Interviewer: Which surface does this nanobody cover on the CutA1 divalent ion tolerance protein from the Parcubacteria group?

Designer: Mainly the last helix and the short tail after it, with a neighboring loop, strand and helix at the edges. All structures and outcomes here are computed predictions, untested by experiment.

Interviewer: The target sequence is MIFIYVPCQNLDTAKTIAKILVEKRMAGKVDIMLTNSVFRDNGGIIEAPGATMIIMTIDKHVQDIEDIVREHYHGGVPCMATITLYRLNRDFKDWLIASTGL

The starting nanobody, our first parent sequence, is QVQLVESGGGLVQAGDSLRLSCAASGRTDGIDKMGWFRQAPGKERERVASILIKSGGTDYADSVKGRFTISRDNAKRTLYLQMNTLKPEDTAVYYCAAIKEPFKLYWGQGTQVTVSS

Here is the predicted structure of the unmutated complex.
């Protein structure tokens, strides 16, 4: 059982990727959170709005999910961080296993 | 809301076949996927086979590919699992499951399958 953390440059990119992942049954659910990020650009420090996905899935889909993210992620180095869950409630775990894949 | 009742389990010998049935009743509109899971003593419940209701697409656990076949009779609202070339390792309680949109999962009560060598 894993969550995958994927920051996106904007909400439209996050929505596009999230819909593909759910339609292909690679994720049970994708939460999209609006973010404000702080980082260096042009020799300064900027704040920029963005959107971050939490992709709720199982281990077998990780590579396919990474391929889809790379396909729709433009410029720069994408972050695709797998979060191992210490504990997940049994009914949500059962649902996530049952709902992903064919 | 959805009720699932399994039948067809029993005691058989290695190499035998069994056919499990799962009758679905209640509010079955919106069921997206159905499947069979199994749980052996001291082990976690594992997915055995699944079928997508609209497309008919199927998937199987590696341990049962080529031996088990999932199928569905839409008119009777019945899910089947044909289990051929049974092995002692297939001994488990088999559960029918239904995934109903959104975010709902229903289980049957289970049927025991015991395969002796």
């Amino acid at each position: 059982m894993i969550f995958i953390y994927v920051p996106c440059q904007n909400l439209d990119t996050a929505k596009t990727i999230a819909k593909i992942l759910v339609e292909k049954r690679m994720a049970g659910k994708v939460d999209i959170m609006l973010t404000n990020s702080v980082f260096r650009d042009n020799g300064g420090i900027i704040e920029a709005p963005g959107a971050t996905m939490i992709i709720m899935t199982i281990d077998k889909h990780v590579q396919d999910i990474e391929d889809i993210v790379r396909e729709h992620y433009h410029g720069g180095v994408p972050c695709m961080a797998t979060i191992t869950l210490y504990r997940l409630n049994r009914d949500f775990k059962d649902w996530l296993i049952a709902s992903t894949g064919l | 809301q959805v009720q699932l009742v399994e039948s067809g389990g029993g005691l058989v010998q290695a190499g035998d076949s069994l056919r499990l049935s799962c009758a679905a009743s209640g509010r079955t509109d919106g069921i997206d996927k159905m499947g069979w899971f199994r749980q052996a003593p001291g082990k976690e419940r594992e997915r055995v086979a699944s079928i997508l209701i609209k497309s008919g697409g199927t998937d199987y656990a590696d341990s049962v590919k080529g031996r088990f076949t999932i199928s569905r009779d839409n008119a009777k609202r019945t899910l089947y699992l044909q289990m051929n070339t049974l092995k002692p390792e297939d001994t488990a309680v088999y559960y029918c499951a239904a995934i109903k949109e959104p975010f709902k999962l229903y289980w049957g009560q289970g049927t025991q399958v015991t395969v002796s060598s």

Numbering is sequential along each chain, with no antibody scheme. What happens on changing the binder's lysine 33 to tryptophan in CDR1 and isoleucine 99 to proline in CDR3?

Designer: That is computed to be strongly unfavorable, with no reliable placement. In the parent, Lys33 hydrogen-bonds to the target backbone at Ala98, Ser99 and Gly101, and Ile99 rests on target Ala98. Tryptophan may crowd the site, and proline may distort CDR3.

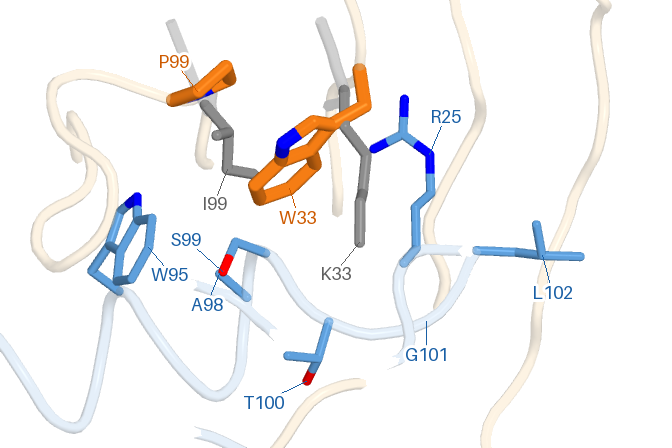
Lysine 33 to tryptophan and isoleucine 99 to proline, overlaid on the parent pose near target Arg25 and Ala98, with old side chains gray, new ones orange and target residues blue. Each close-up shows one of several predicted models, with close polar atoms joined by dashes; the text counts only contacts that most of the models share.

Interviewer: How about lysine 33 to glutamate with, in CDR2, serine 50 to threonine, leucine 52 to phenylalanine and threonine 58 to proline?

Designer: The design is computed to be highly unfavorable, and its position is uncertain. All four original residues touch target Leu102, Thr58 only faintly. Glutamate cannot donate lysine's hydrogen bonds, though any replacement could be responsible.

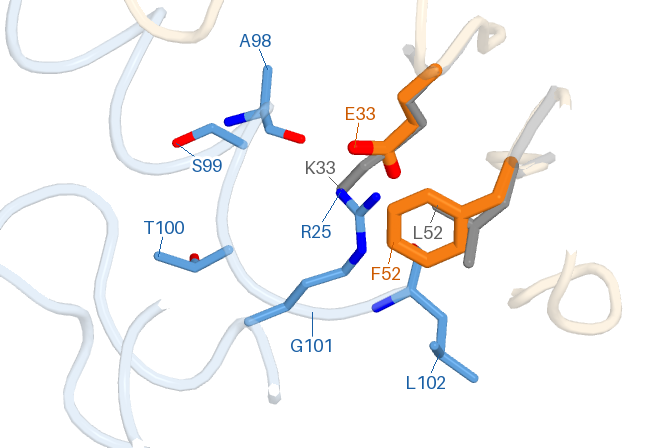
Lysine 33 to glutamate and leucine 52 to phenylalanine, overlaid on the parent pose near target Arg25 and Leu102.

Interviewer: And serine 50 to leucine with aspartate 59 to glutamate, both in CDR2?

Designer: This pair is computed to be very unfavorable, without a trustworthy pose. Leucine cannot make Ser50's hydrogen bond to the backbone of target Leu102, and glutamate lengthens a side chain already touching that residue.

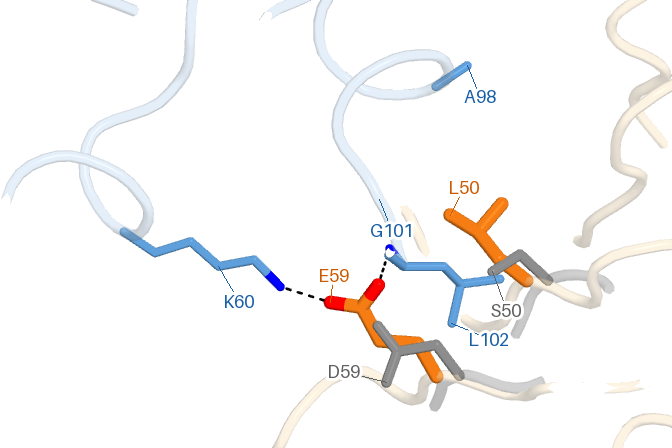
Aspartate 59 to glutamate and serine 50 to leucine, near target Lys60 and Leu102.

Interviewer: What about aspartate 32 to glutamate in CDR1, leucine 52 to glutamate, isoleucine 99 to glycine and, in CDR3, leucine 105 to valine?

Designer: Together they are computed to be strongly unfavorable, and no clear arrangement emerges. The parent's Asp32 and Leu52 meet target Arg25, while Leu105 lies against target Asp94 and Trp95. Shrinking both CDR3 side chains may leave the helix poorly covered.

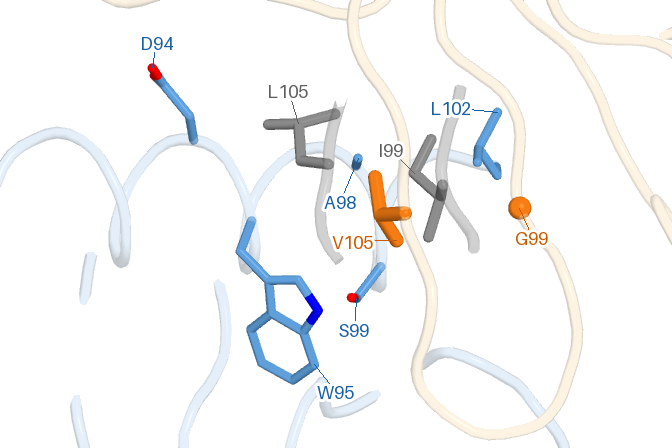
Leucine 105 to valine and isoleucine 99 to glycine, near target Trp95 and Ala98.

Interviewer: Suppose we change serine 50 to arginine and leucine 52 to lysine.

Designer: Again the result is computed to be highly unfavorable, with no dependable pose. Positive charges replace residues that contact target Leu102, and nearby target Arg25 may repel them.

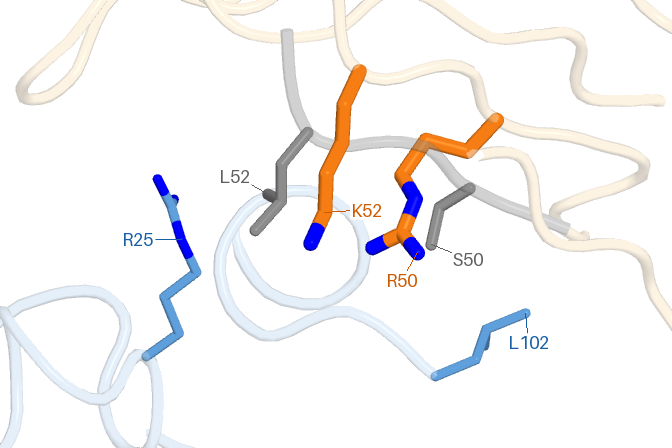
Leucine 52 to lysine and serine 50 to arginine, near target Arg25 and Leu102.

Interviewer: And lysine 33 to methionine, serine 50 to leucine, leucine 52 to glutamate and isoleucine 99 to leucine?

Designer: This design is computed to be favorable and becomes the parent sequence. Met33 gives up lysine's hydrogen bonds and lies against target Arg25 and Leu102, removing a clash of positive charges. Glu52 keeps leucine's contacts and adds a salt bridge to Arg25. Leu50 trades its predecessor's hydrogen bond for contact with target Ala98, and Leu99 shifts to target Ser99. Salt bridges also appear from binder Arg45 to target Asp94 and binder Asp59 to target Lys60.

Better charge matching is a plausible reason, but no replacement is isolated. Leu50 and Glu52 each appeared in a poorer design, so context seems to matter.

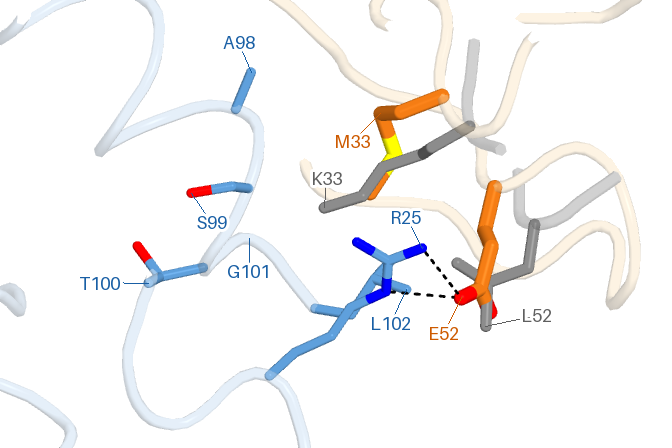
Lysine 33 to methionine and leucine 52 to glutamate, near target Arg25 and Leu102.

Interviewer: From there, what of aspartate 59 to tyrosine and leucine 105 to isoleucine?

Designer: They are computed to be very unfavorable, leaving the placement unresolved. Tyrosine cannot keep the salt bridge to target Lys60, and isoleucine's earlier branch may fit less well against target Asp94 and Trp95.

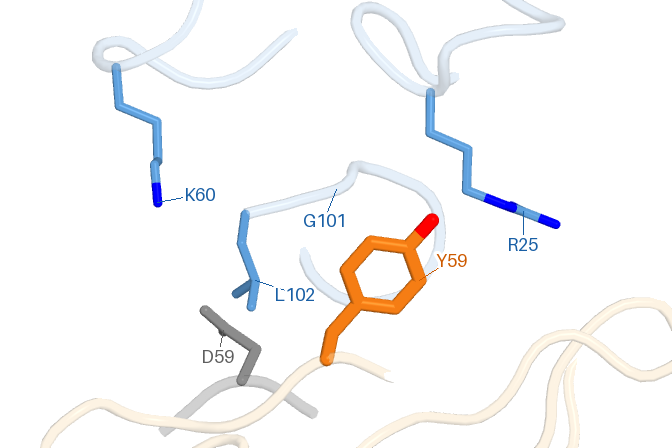
Aspartate 59 to tyrosine, near target Lys60 and Leu102.

Interviewer: How do glutamate 52 to arginine and aspartate 59 to asparagine fare?

Designer: That combination is computed to be strongly unfavorable. Arg52 hydrogen-bonds to the backbone of target Gly101, but puts a like charge beside target Arg25 where a salt bridge was. Asn59 still touches target Leu102 but loses the bridge to Lys60.

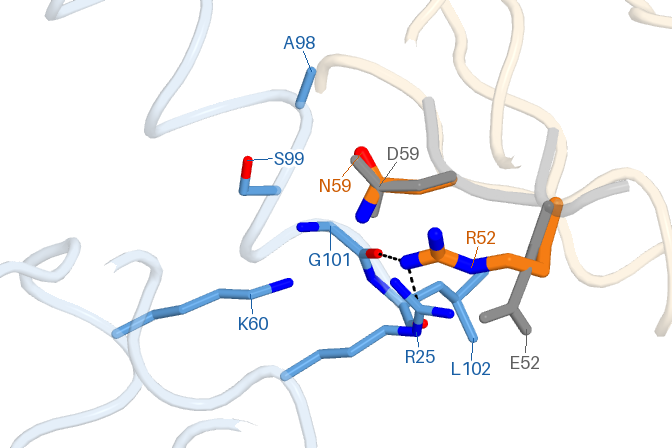
Glutamate 52 to arginine and aspartate 59 to asparagine, near target Arg25 and Lys60.

Interviewer: In CDR3, what about lysine 104 to leucine and leucine 105 to phenylalanine?

Designer: These are computed to be unfavorable. Lys104 only grazes target Trp95, and Leu104 makes no lasting contact. Phe105 meets the same target residues as leucine, Asp94, Trp95 and Ala98, so the contacts leave the decline unexplained.

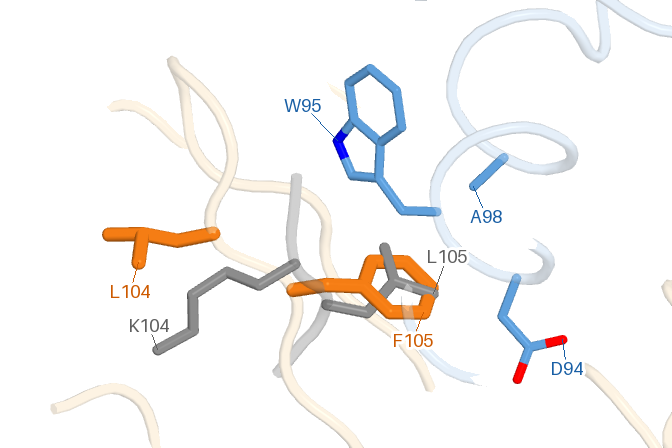
Leucine 105 to phenylalanine and lysine 104 to leucine, near target Asp94 and Trp95.

Interviewer: And methionine 33 to leucine with leucine 99 to arginine?

Designer: The outcome is computed to be highly unfavorable. Arg99 reaches target Trp95 and hydrogen-bonds to Ser99, but Leu33 loses methionine's contacts with target Arg25 and Leu102, just brushing Ala98. The salt bridges of binder Asp32 and Asp59 also vanish. Methionine's flexible reach may matter here.

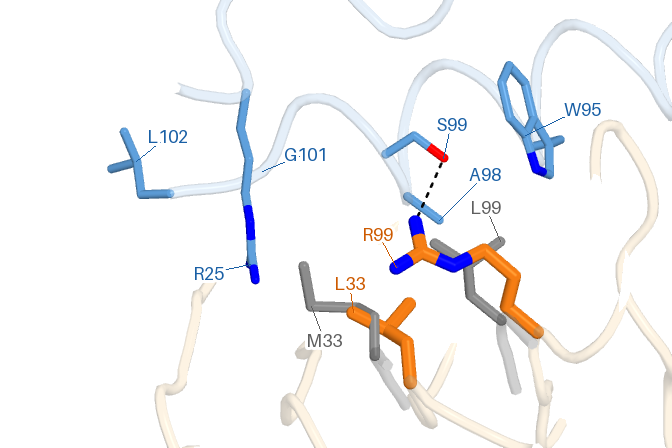
Leucine 99 to arginine and methionine 33 to leucine, near target Arg25, Trp95 and Ser99.

Interviewer: What follows from aspartate 59 to methionine and leucine 99 to glycine?

Designer: This is computed to be very unfavorable. Met59 lies along target Gly101 and Leu102 without the Lys60 bridge, and Gly99 loses touch with target Ser99. Binder Asp32 and Met33 both let go of target Arg25, suggesting a shifted interface.

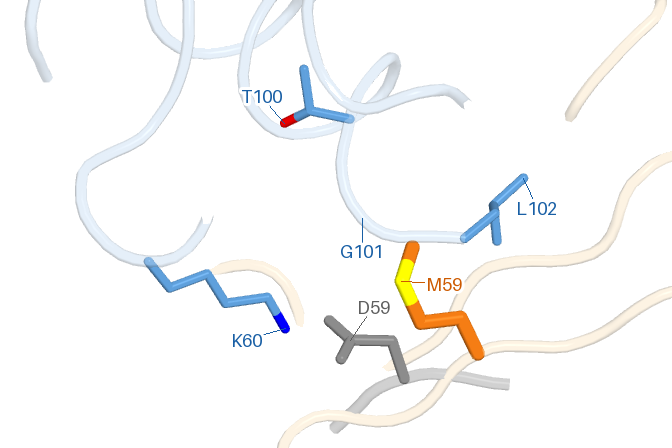
Aspartate 59 to methionine, near target Lys60, Gly101 and Leu102.

Interviewer: How about aspartate 59 to glycine and, in CDR3, glutamate 101 to glutamine?

Designer: The pair is computed to be favorable, and both replacements enter the parent sequence. Gly59 gives up the Lys60 bridge and scarcely meets target Leu102, while Gln101 loses a faint contact with target Trp95. Framework Arg47, however, now lies against target Gly101 and hydrogen-bonds to its backbone. Glycine may make room for this, though glutamine could contribute. The Lys60 bridge appears dispensable.

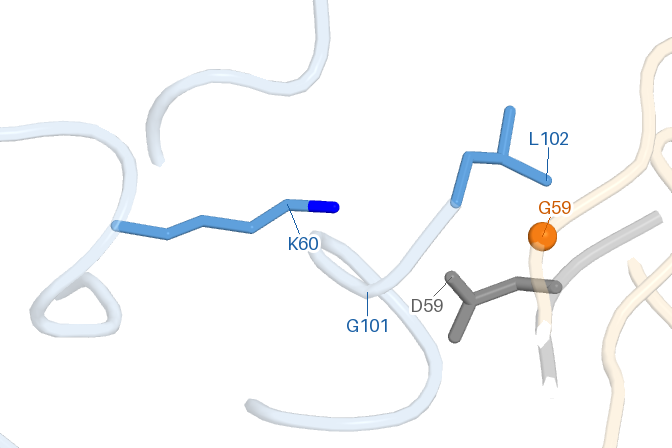
Aspartate 59 to glycine, near target Lys60, Gly101 and Leu102.

Interviewer: Then methionine 33 to glutamate and leucine 105 to tryptophan?

Designer: That design is computed to be strongly unfavorable, with no credible pose. Glutamate could suit target Arg25 but removes a nonpolar partner for Leu102, and tryptophan may overfill leucine's place against target Asp94 and Trp95.

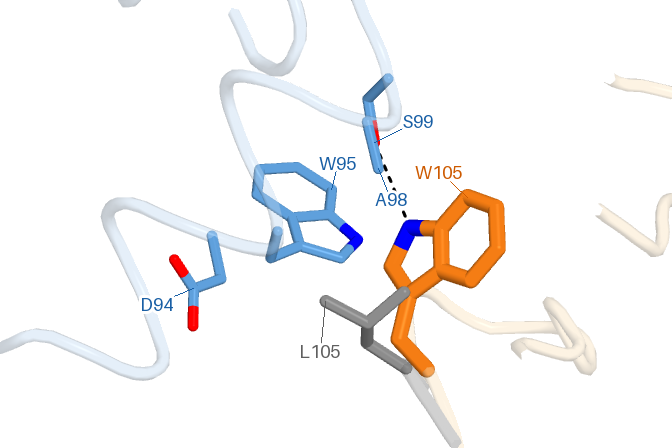
Leucine 105 to tryptophan, near target Asp94 and Trp95.

Interviewer: What about methionine 33 to glutamine and leucine 99 to tryptophan?

Designer: They are computed to be highly unfavorable, and the arrangement is uncertain. Glutamine brings polarity to methionine's site by target Leu102. Tryptophan may be too large where Leu99 now touches target Trp95 and Ser99.

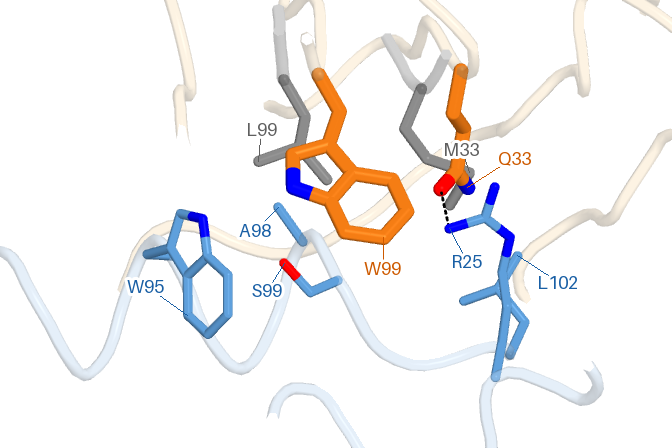
Leucine 99 to tryptophan and methionine 33 to glutamine, near target Arg25, Trp95 and Ser99.

Interviewer: And aspartate 32 to glutamate, leucine 50 to phenylalanine, leucine 99 to phenylalanine and leucine 105 to lysine?

Designer: The set is computed to be very unfavorable, without a reliable placement. The parent's leucines cover target Trp95, Ala98 and Gly101, where rings or a buried charge may fit poorly. Glutamate also lengthens the partner of target Arg25.

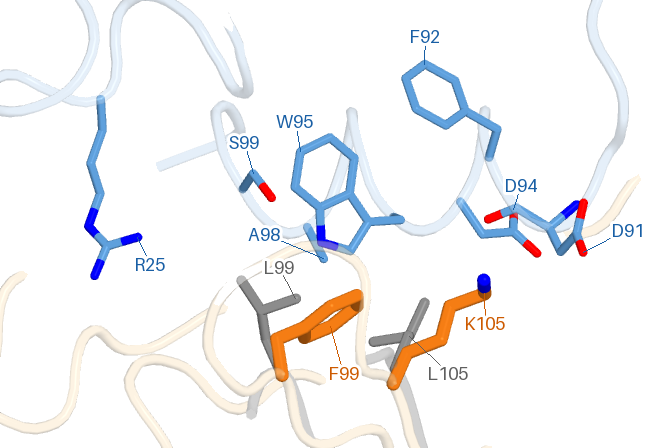
Leucine 105 to lysine and leucine 99 to phenylalanine, overlaid on the parent pose near target Asp94 and Trp95.

Interviewer: Suppose we change aspartate 32 to arginine and, in CDR2, isoleucine 51 to tryptophan.

Designer: This is computed to be strongly unfavorable, with no settled pose. Arginine would turn the salt bridge with target Arg25 into repulsion. Ile51 hardly meets target Leu102, so tryptophan might instead disturb the nanobody's fold.

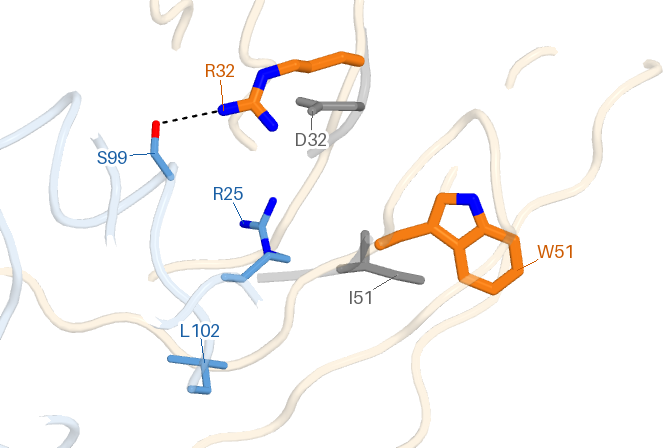
Aspartate 32 to arginine and isoleucine 51 to tryptophan, near target Arg25 and Leu102.

Interviewer: And lysine 104 to leucine with leucine 105 to isoleucine?

Designer: The design is computed to be highly unfavorable. Position 104 still only brushes target Trp95, but Ile105 leaves target Asp94 and Trp95 for Asp91. Binder Phe37 and Arg47 change contacts too, suggesting the nanobody slips along the helix.

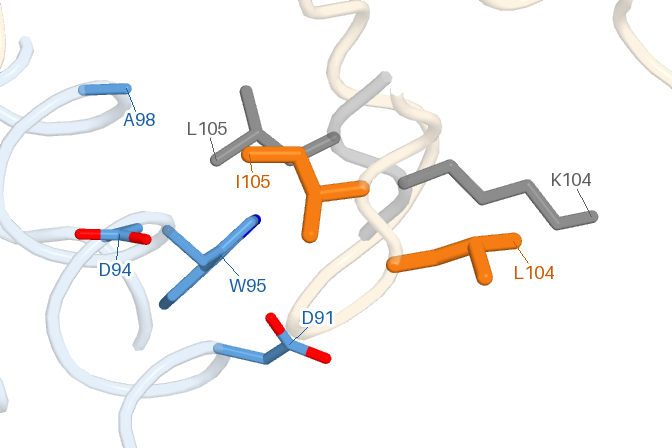
Leucine 105 to isoleucine and lysine 104 to leucine, near target Asp91, Asp94 and Trp95.

Interviewer: Which design is best overall?

Designer: The one with Met33, Leu50, Glu52, Gly59, Leu99 and Gln101. It is computed to be far more favorable than the start, with moderate confidence in its interface.

Its sequence is QVQLVESGGGLVQAGDSLRLSCAASGRTDGIDMMGWFRQAPGKERERVALIEIKSGGTGYADSVKGRFTISRDNAKRTLYLQMNTLKPEDTAVYYCAALKQPFKLYWGQGTQVTVSS

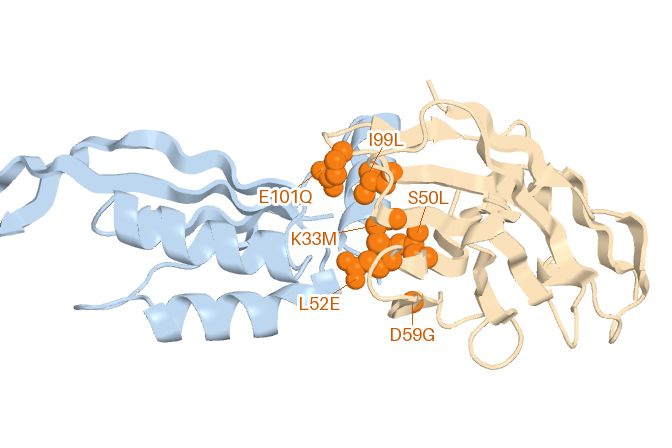
The final complex, target pale blue and binder pale orange, with side chains that differ from the start as orange spheres.

Interviewer: What does this target want from a binder?

Designer: The predictions favor acidic side chains at binder positions 32 and 52 around target Arg25, with methionine at 33 spanning Arg25 and Leu102. They favor leucines at 50, 99 and 105 along the last helix and tail, supported by binder Phe37, Phe103 and Trp107. Framework Glu44 and Arg45 pair with target Lys93 and Asp94, and glycine at 59 accompanies Arg47's contact with the tail.

They disfavor designs that add positive charge near Arg25, swap those leucines for rings, or shorten or rebranch Leu105. Since replacements always come in groups, each single preference remains an inference.